# Reading a nanobody interface on a peptidase A2 domain

A tyrosine on a short helix sits amid this binding site, with polar strands and charged loops around it. The target is a peptidase A2 domain-containing protein from the Parcubacteria group, and the binder is a nanobody. Every structure and binding verdict here comes from computation, not experiment.

Target: MKFQYWTASGVLDTRGKMVKRPMLEVEFVDKDGIKTNAVGLIDSGADTTMLNIQYADSLGIKLDEKNTRNILGVGNGTVRVYVSRFRFKIKRMEGGEIEVPAWYVDSNNVDILLGQEVFFELFKIKFEKDHGVFELSQVKK

Starting nanobody: QVQLVESGGGLVQAEGSLRLSCLVSGDTASRYAMGWYRQAPGKQREFVARILRSGITTYADSVRGRFTISKDNSKKTLYLQMGSLQPEDTAVYYCRLSSGKSYWGQGTQVTVSS

In silico complex, binder last:
């Protein structure tokens, strides 16, 4: 299945071109049973999927204060994450729910990052940024 | 208890615009994720837009590019600016706040005539 790169509004690279990112539309069922949308960056540089902490409340996930880690942020600080899971479907793609390990973080700059652990093992991912597309193919197991 | 009161619904012609407001009790709008949902007659309630505490926004495919969610924490108000309205946008619109459990407003009717 082929997907379009998304333009990051108001962000320019060092050449003055608009930044484009491999954004994947996903859906999940919230705690009230309503299908809702989210958008995740496919991030091969992330070890673990990461979500803004406010998604935990929508998903009905109780975050455990004893199940936390400190991870190195960009710059000179660390950030605290809560360890849990994220269950979702990929929009426009056939298949059931996918469940991945996830870090929930209180950050102004994080929405959803789809990381290496589990997610990158479920799909072959081909990035063709020069054509503005990426492709997901399900791995047979 | 959190109270949410929607306003700004009404009858509008196709390609028109409306701005919905949702007044939020207390200081909760600044701390929690909020969103707009809608329900057309005979259909299930569906997601329209969400705004996180940080200001990050997400939209349903059907409204992306036409609707804008925003909030003003000093006025304790969530907004939905709706542009390029079509008859398919006709629904009762609900505002929602999530803080352990979901809080819903009473809804405001939007009717788009062609």
């Amino acid at each position: 299945m082929k997907f379009q790169y998304w333009t990051a509004s108001g962000v320019l690279d060092t050449r003055g071109k608009m930044v484009k990112r491999p954004m994947l539309e996903v859906e999940f069922v919230d705690k009230d049973g309503i299908k809702t949308n989210a958008v995740g960056l496919i991030d091969s540089g992330a070890d673990t999927t990461m979500l803004n902490i406010q998604y935990a409340d929508s998903l009905g996930i109780k975050l455990d204060e004893k199940n936390t880690r400190n991870i190195l942020g960009v710059g000179n600080g660390t950030v605290r994450v809560y360890v849990s899971r994220f269950r979702f479907k990929i929009k426009r793609m056939e298949g059931g729910e996918i469940e991945v390990p996830a870090w929930y973080v209180d950050s102004n700059n994080v929405d959803i990052l789809l990381g290496q652990e589990v997610f990158f093992e479920l799909f072959k991912i081909k990035f063709e940024k020069d054509h503005g597309v990426f492709e997901l193919s399900q791995v047979k197991k | 208890q959190v109270q949410l009161v929607e306003s700004g619904g009404g009858l509008v012609q196709a390609e028109g615009s409306l701005r919905l407001s949702c007044l939020v009790s207390g200081d909760t709008a600044s701390r929690y994720a909020m969103g707009w949902y809608r329900q057309a007659p005979g259909k299930q309630r569906e997601f329209v837009a969400r705004i996180l505490r940080s200001g990050i926004t997400t939209y349903a495919d059907s409204v992306r590019g036409r609707f804008t969610i925003s909030k003003d924490n000093s006025k304790k108000t969530l907004y939905l600016q709706m542009g390029s309205l079509q008859p398919e946008d006709t629904a009762v619109y609900y505002c929602r706040l999530s803080s352990g459990k979901s809080y819903w407003g009473q809804g405001t009717q939007v009717t788009v005539s062609s």

Numbering runs sequentially along each chain, without an antibody scheme. Substitutions are always in the binder, and each variant is compared with the baseline, the best design so far.

## The binder loops around the helix

Binder Tyr32 grazes target Gln54, Tyr59 grazes Asn37, and Ser98 grazes Asp57 and Ser58. Would Y32L, Y59F and S98R together be preferred over the baseline?

Prediction: No, the baseline binds far better. The variant cannot be placed reliably, so contacts offer no explanation.

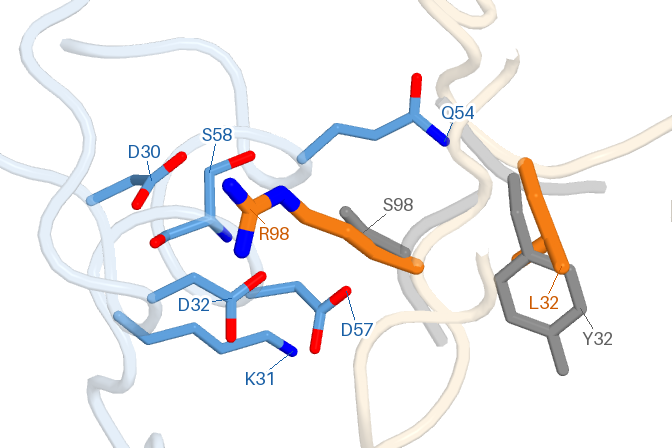
S98R and Y32L, overlaid on the baseline pose near target Asp57 and Gln54, with old side chains gray, new ones orange and target residues blue. Here and below, any dashes link polar atoms that lie close in one sampled model; a bond that most other predictions lack is treated as absent in the text.

Binder Leu52 rests against target Asn52, and the Ser99 backbone hydrogen-bonds to Asp57. What is the call on L52H with S99N: keep, cut or indifferent?

Prediction: Cut; binding worsens greatly. No dependable pose emerges, and either substitution could be responsible.

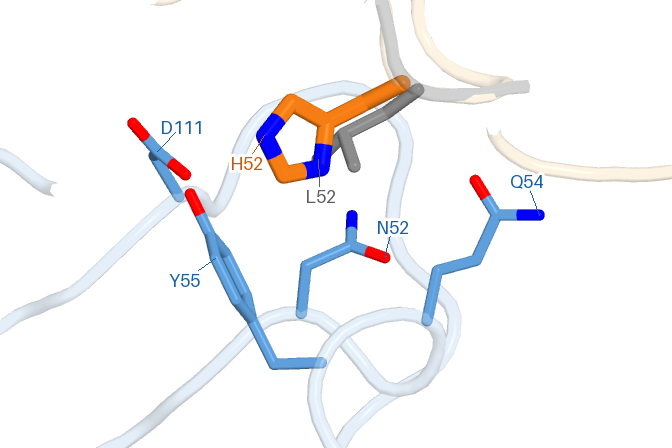
L52H, overlaid on the baseline pose near target Asn52 and Tyr55.

A33L, L52F and S99D change those same positions plus binder Ala33, which lies against target Gln54. Is the effect on affinity enhancing, neutral or detrimental?

Prediction: Strongly detrimental. The pose is again uncertain, hinting that position 52 or 99 is sensitive.

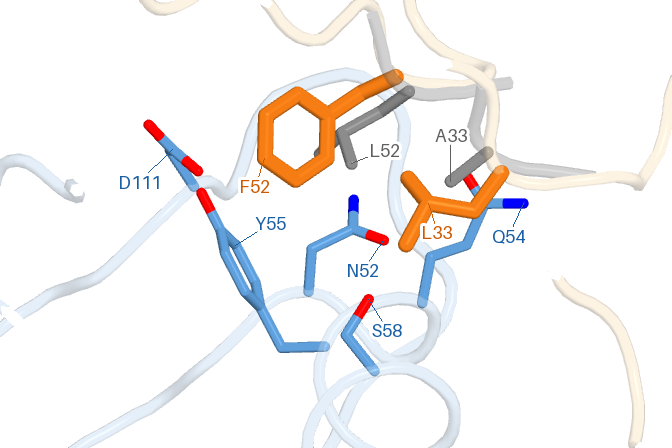
L52F and A33L, overlaid on the baseline pose near target Asn52 and Gln54.

Y32F and S98R revisit the binder's light contacts with target Gln54, Asp57 and Ser58. Does this variant beat the baseline?

Prediction: No; neither binds better. Arg98 forms salt bridges with target Asp32 and Asp57 but approaches the positive Lys31, and binder Arg64 loses target Glu25. These effects may cancel.

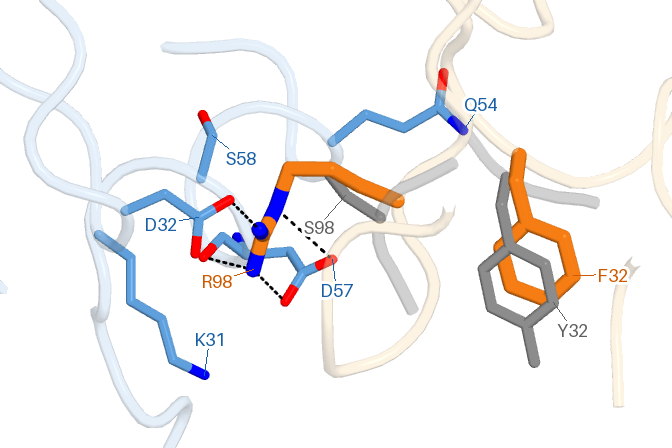
S98R and Y32F near target Lys31, Asp32, Gln54 and Asp57.

Binder Arg31, Ala33 and Arg53 all meet target Gln54, and Arg53 also pairs with Asp106. Should R31K, A33M and R53K be kept?

Prediction: Keep; binding improves, and this becomes the baseline. The lysines preserve the arginines' contacts, while Met33 extends to target Tyr55 and Ser58. Its flexible, nonpolar chain plausibly covers the helix better, though it is not tested alone.

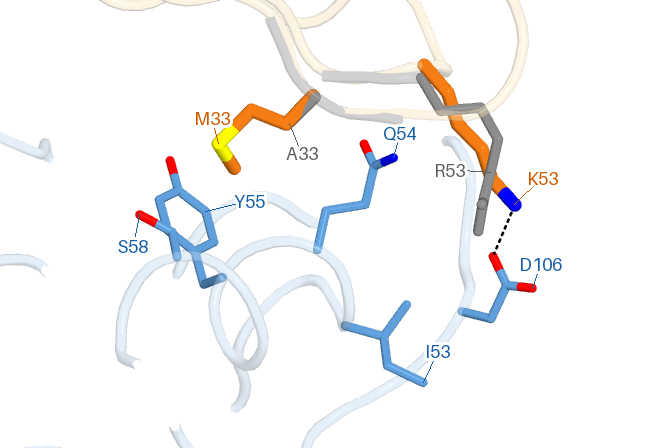
R53K and A33M near target Gln54, Tyr55, Ser58 and Asp106.

Binder Ile56 leans on target Asp111, and Ser98 skims Asp57. How would you classify I56S with S98E?

Prediction: Enhancing, and both carry forward. Ser56 hydrogen-bonds to target Asp111, while Glu98 pairs with Lys31 and hydrogen-bonds to Ser58. These polar matches seem to outweigh losses elsewhere.

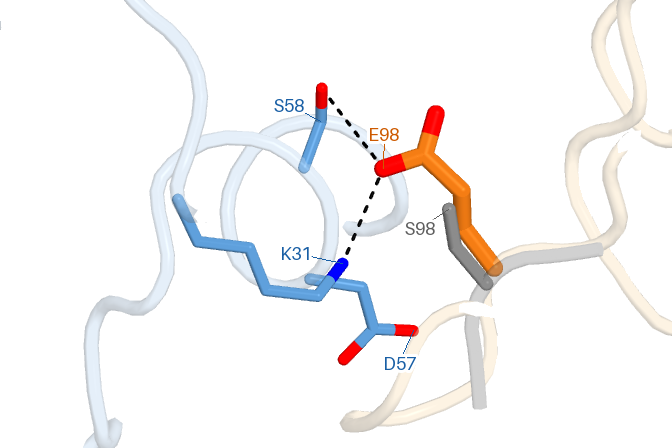
S98E near target Lys31, Asp57 and Ser58.

## CDR2 between strand and helix

Binder Arg50 hydrogen-bonds to the target's Asn37 backbone and lies against Tyr55, while Tyr32 brushes Gln54. Would Y32R with R50N engage the target better?

Prediction: No, the baseline binds better. Arg32 still only brushes Gln54, and Asn50 merely skims target Thr36. Asparagine is probably too short to span strand and helix.

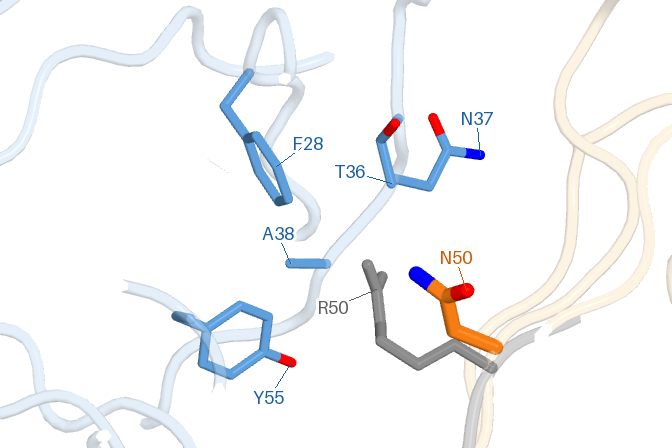
R50N near target Thr36, Asn37 and Tyr55.

Binder Leu52 now nestles among target Asn52, Tyr55 and Asp111, and Ser54 touches Asn108. Keep or cut L52I with S54R?

Prediction: Cut; binding worsens. Arg54 hydrogen-bonds to the target's Asn108 backbone, but Ile52 loses Asp111, and binder Arg50 and Lys53 lose Tyr55 and Asp106 respectively. Earlier branching or added bulk may shift the loop.

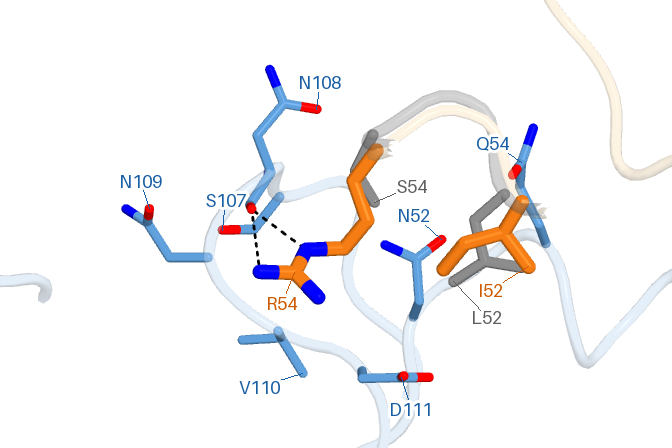
L52I and S54R near target Asn52, Asn108 and Asp111.

R50Q, L52I and S56T alter the binder's contacts with target Asn37, Asn52, Tyr55 and Asp111. What is their effect on affinity?

Prediction: Strongly detrimental. Gln50 and Thr56 retain the hydrogen bonds, but Gln50 leaves target Tyr55 and Ile52 leaves Asn52. Hydrogen bonding apparently cannot replace that packing.

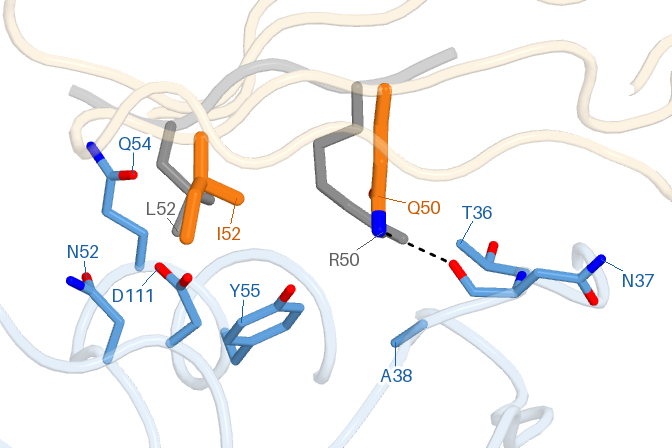
R50Q and L52I near target Asn37, Asn52 and Tyr55.

Binder Met34 makes no lasting contact, Thr58 lies on target Asn37 and Ala38, and Ser102 hydrogen-bonds to Asp32. Is the M34L, T58D and S102T variant preferable?

Prediction: No, the baseline binds far better. Asp58 bonds to the backbone of target Ala38 and Val39, Thr102 switches to target Lys31, and binder Lys53 loses Asp106. Position 34 usually faces the nanobody core, so leucine might disturb the loops indirectly.

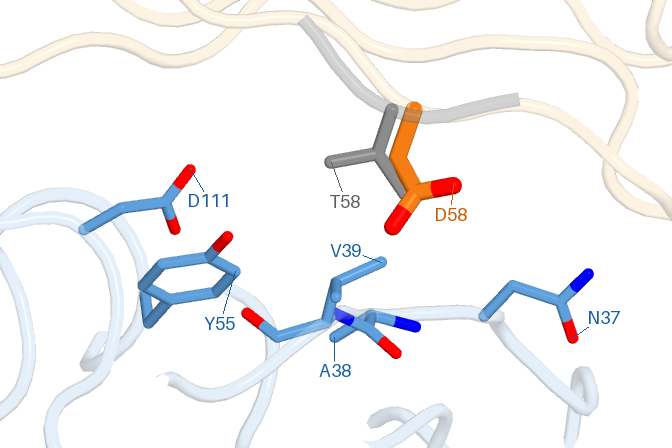
T58D near target Asn37, Ala38 and Val39.

Binder Thr28 stays clear of the target, while Thr58 meets Asn37 and Ala38. What is your call on T28L with T58D?

Prediction: Indifferent; binding is essentially flat and the baseline stands. Asp58 gives up target Asn37 for a hydrogen bond to the Val39 backbone. T58D alone therefore seems unlikely to explain the previous drop.

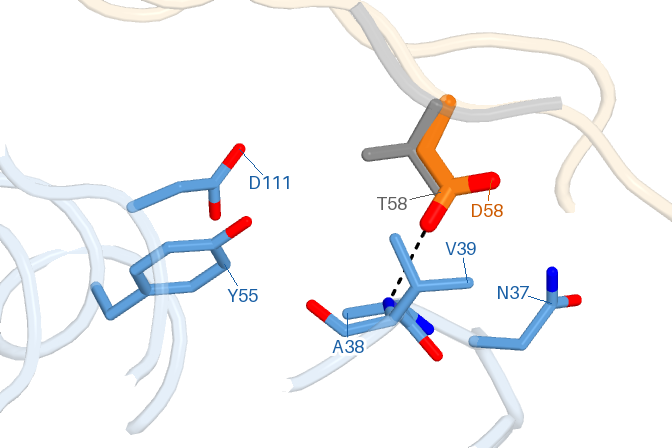
T58D beside target Ala38, Val39 and Tyr55.

Binder Met33, Arg50 and Leu52 all touch target Tyr55. Are M33Q, R50V and L52F enhancing, neutral or detrimental?

Prediction: Strongly detrimental. Of these, only Phe52 still meets Tyr55; Gln33 bonds to target Ser58 and Val50 disengages. Backbone hydrogen bonds to target Gln54 also vanish, suggesting a loosened hold on the helix.

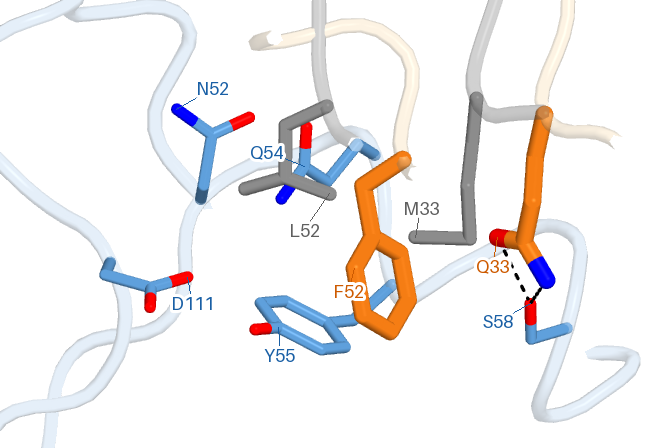
L52F and M33Q near target Gln54, Tyr55 and Ser58.

## The charged loop and neighboring contacts

Binder Gly100 skims target Lys31 and Asp57, and Ser102 bonds to Asp32. Would G100D with S102N be preferred?

Prediction: No; neither design binds better. Asp100 stays peripheral, while Asn102 keeps target Asp32 and touches Lys31. Binder Glu98 loses its salt bridge, possibly offsetting any gain.

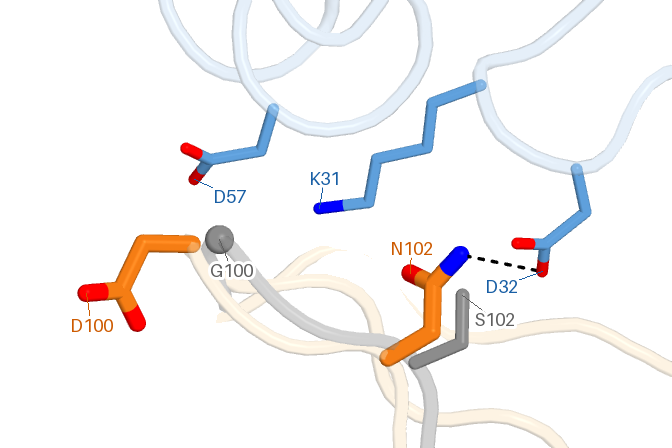
S102N and G100D near target Lys31, Asp32 and Asp57.

Binder Lys53 engages target Gln54 and Asp106, Lys101 grazes Lys31, and Ser102 bonds to Asp32. Keep or cut K53R, K101T and S102T?

Prediction: Indifferent; binding hardly changes and the baseline stays. Arg53 keeps the same partners, Thr101 remains marginal, and Thr102 bonds to target Lys31 instead. Either positive side chain seems adequate at 53.

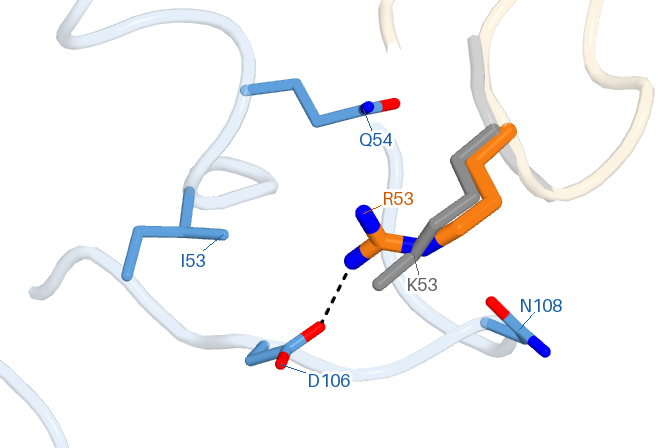
K53R near target Gln54 and Asp106.

The binder's Lys31 backbone bonds to target Gln54, Ser54 touches Asn108, and Thr58 meets Asn37 and Ala38. How do K31R, S54T and T58S affect affinity?

Prediction: They are strongly detrimental. Arg31 and Thr54 keep their contacts, while Ser58 only skims the target strand. A missing methyl group may matter, but the contacts hardly explain so large a drop.

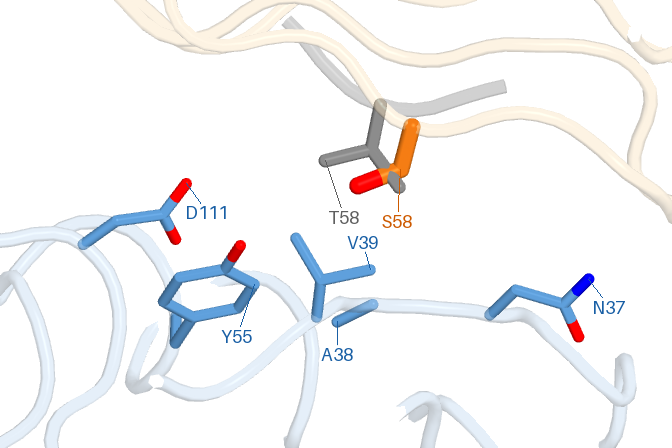
T58S near target Asn37, Ala38 and Val39.

Binder Arg50 spans target Asn37 and Tyr55, the Tyr59 backbone bonds to Asn37, and Ser99 grazes Asp57. Would R50G, Y59W and S99I outdo the baseline?

Prediction: No, the baseline binds far better. Gly50 and Ile99 disengage, and Trp59 trades its hydrogen bond for contact with target Trp6. Losing arginine's reach is again a likely contributor.

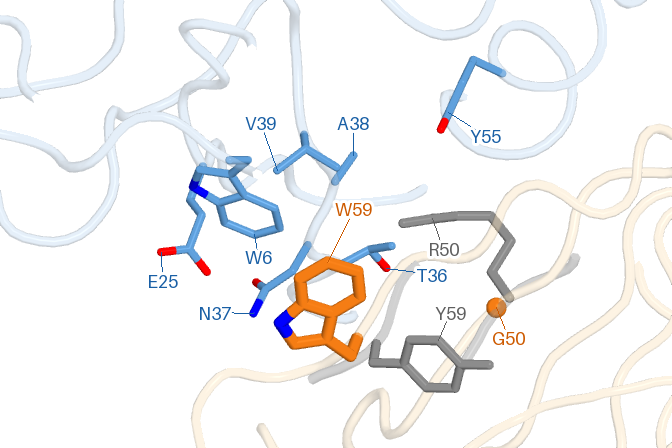
R50G and Y59W near target Trp6, Asn37 and Tyr55.

Binder Arg96 forms salt bridges with target Asp30 and Asp32, Ser99 grazes Asp57, and Ser102 bonds to Asp32. Are R96Q, S99F and S102T worth keeping?

Prediction: Cut; binding worsens sharply. Gln96 loses contact, Phe99 stays marginal, and Thr102 turns to target Lys31. S102T was tolerated in one earlier variant, so the lost positive charge is the likelier cause.

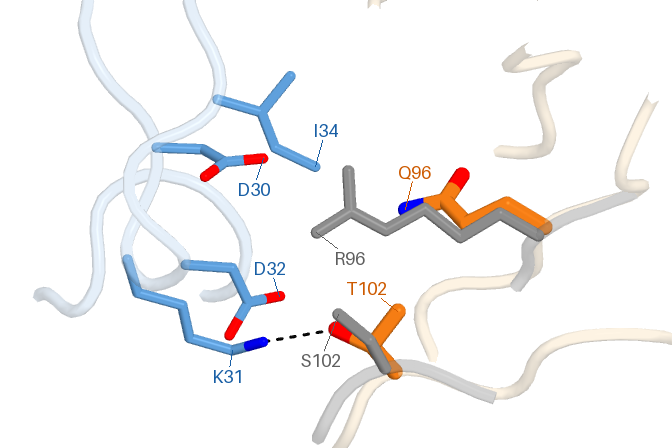
S102T and R96Q near target Asp30, Lys31 and Asp32.

Binder Thr28 is away from the interface, Thr58 lies on target Asn37 and Ala38, and Lys101 grazes Lys31. How would you classify T28L, T58D and K101E?

Prediction: Enhancing, and all three are kept. Asp58 now hydrogen-bonds to target Tyr55. Since T28L with T58D was neutral, K101E makes the difference in this background. Glu101 still only grazes target Lys31, so longer-range attraction is a possible reason.

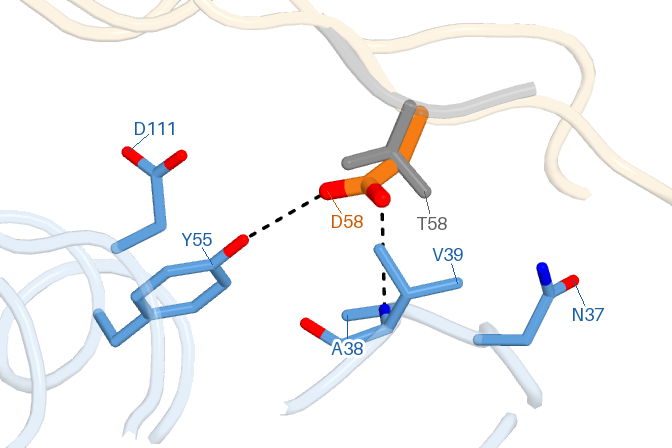
T58D near target Ala38 and Tyr55.

## What this target wants

That last variant is the best overall, predicted to bind far better than the start, with a confidently modelled interface. It carries T28L, R31K, A33M, R53K, I56S, T58D, S98E and K101E.

Final nanobody: QVQLVESGGGLVQAEGSLRLSCLVSGDLASKYMMGWYRQAPGKQREFVARILKSGSTDYADSVRGRFTISKDNSKKTLYLQMGSLQPEDTAVYYCRLESGESYWGQGTQVTVSS

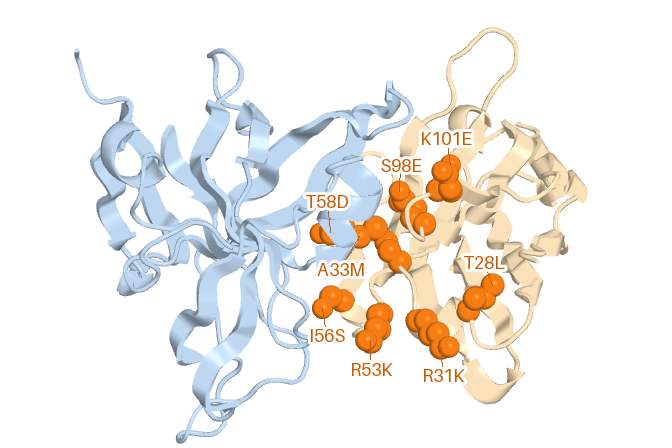
The final complex, with the target pale blue, the binder pale orange and side chains that differ from the start as orange spheres.

The predictions favor surrounding target Tyr55 with a long arginine at binder position 50, leucine at 52 and flexible methionine at 33, with Asp58 supplying a hydrogen bond. The binder backbone at 31 and 53 holds target Gln54, and a small hydroxyl at 56 suits Asp111.

They also favor matched charges: binder Arg96 against target Asp30 and Asp32, and glutamates at 98 and 101 near target Lys31, although neither forms a salt bridge in the final model. In the unedited framework, Tyr37 and Trp104 cover target Ile34, Phe47 meets Thr36 and Asn37, and Asp61 and Arg64 pair with Lys91 and Glu25.

The predictions argue against shortening binder Arg50, reshaping Leu52 or neutralizing Arg96. Every variant replacing binder Ser99 also fares poorly. Because these substitutions always come with others, each warning remains an inference.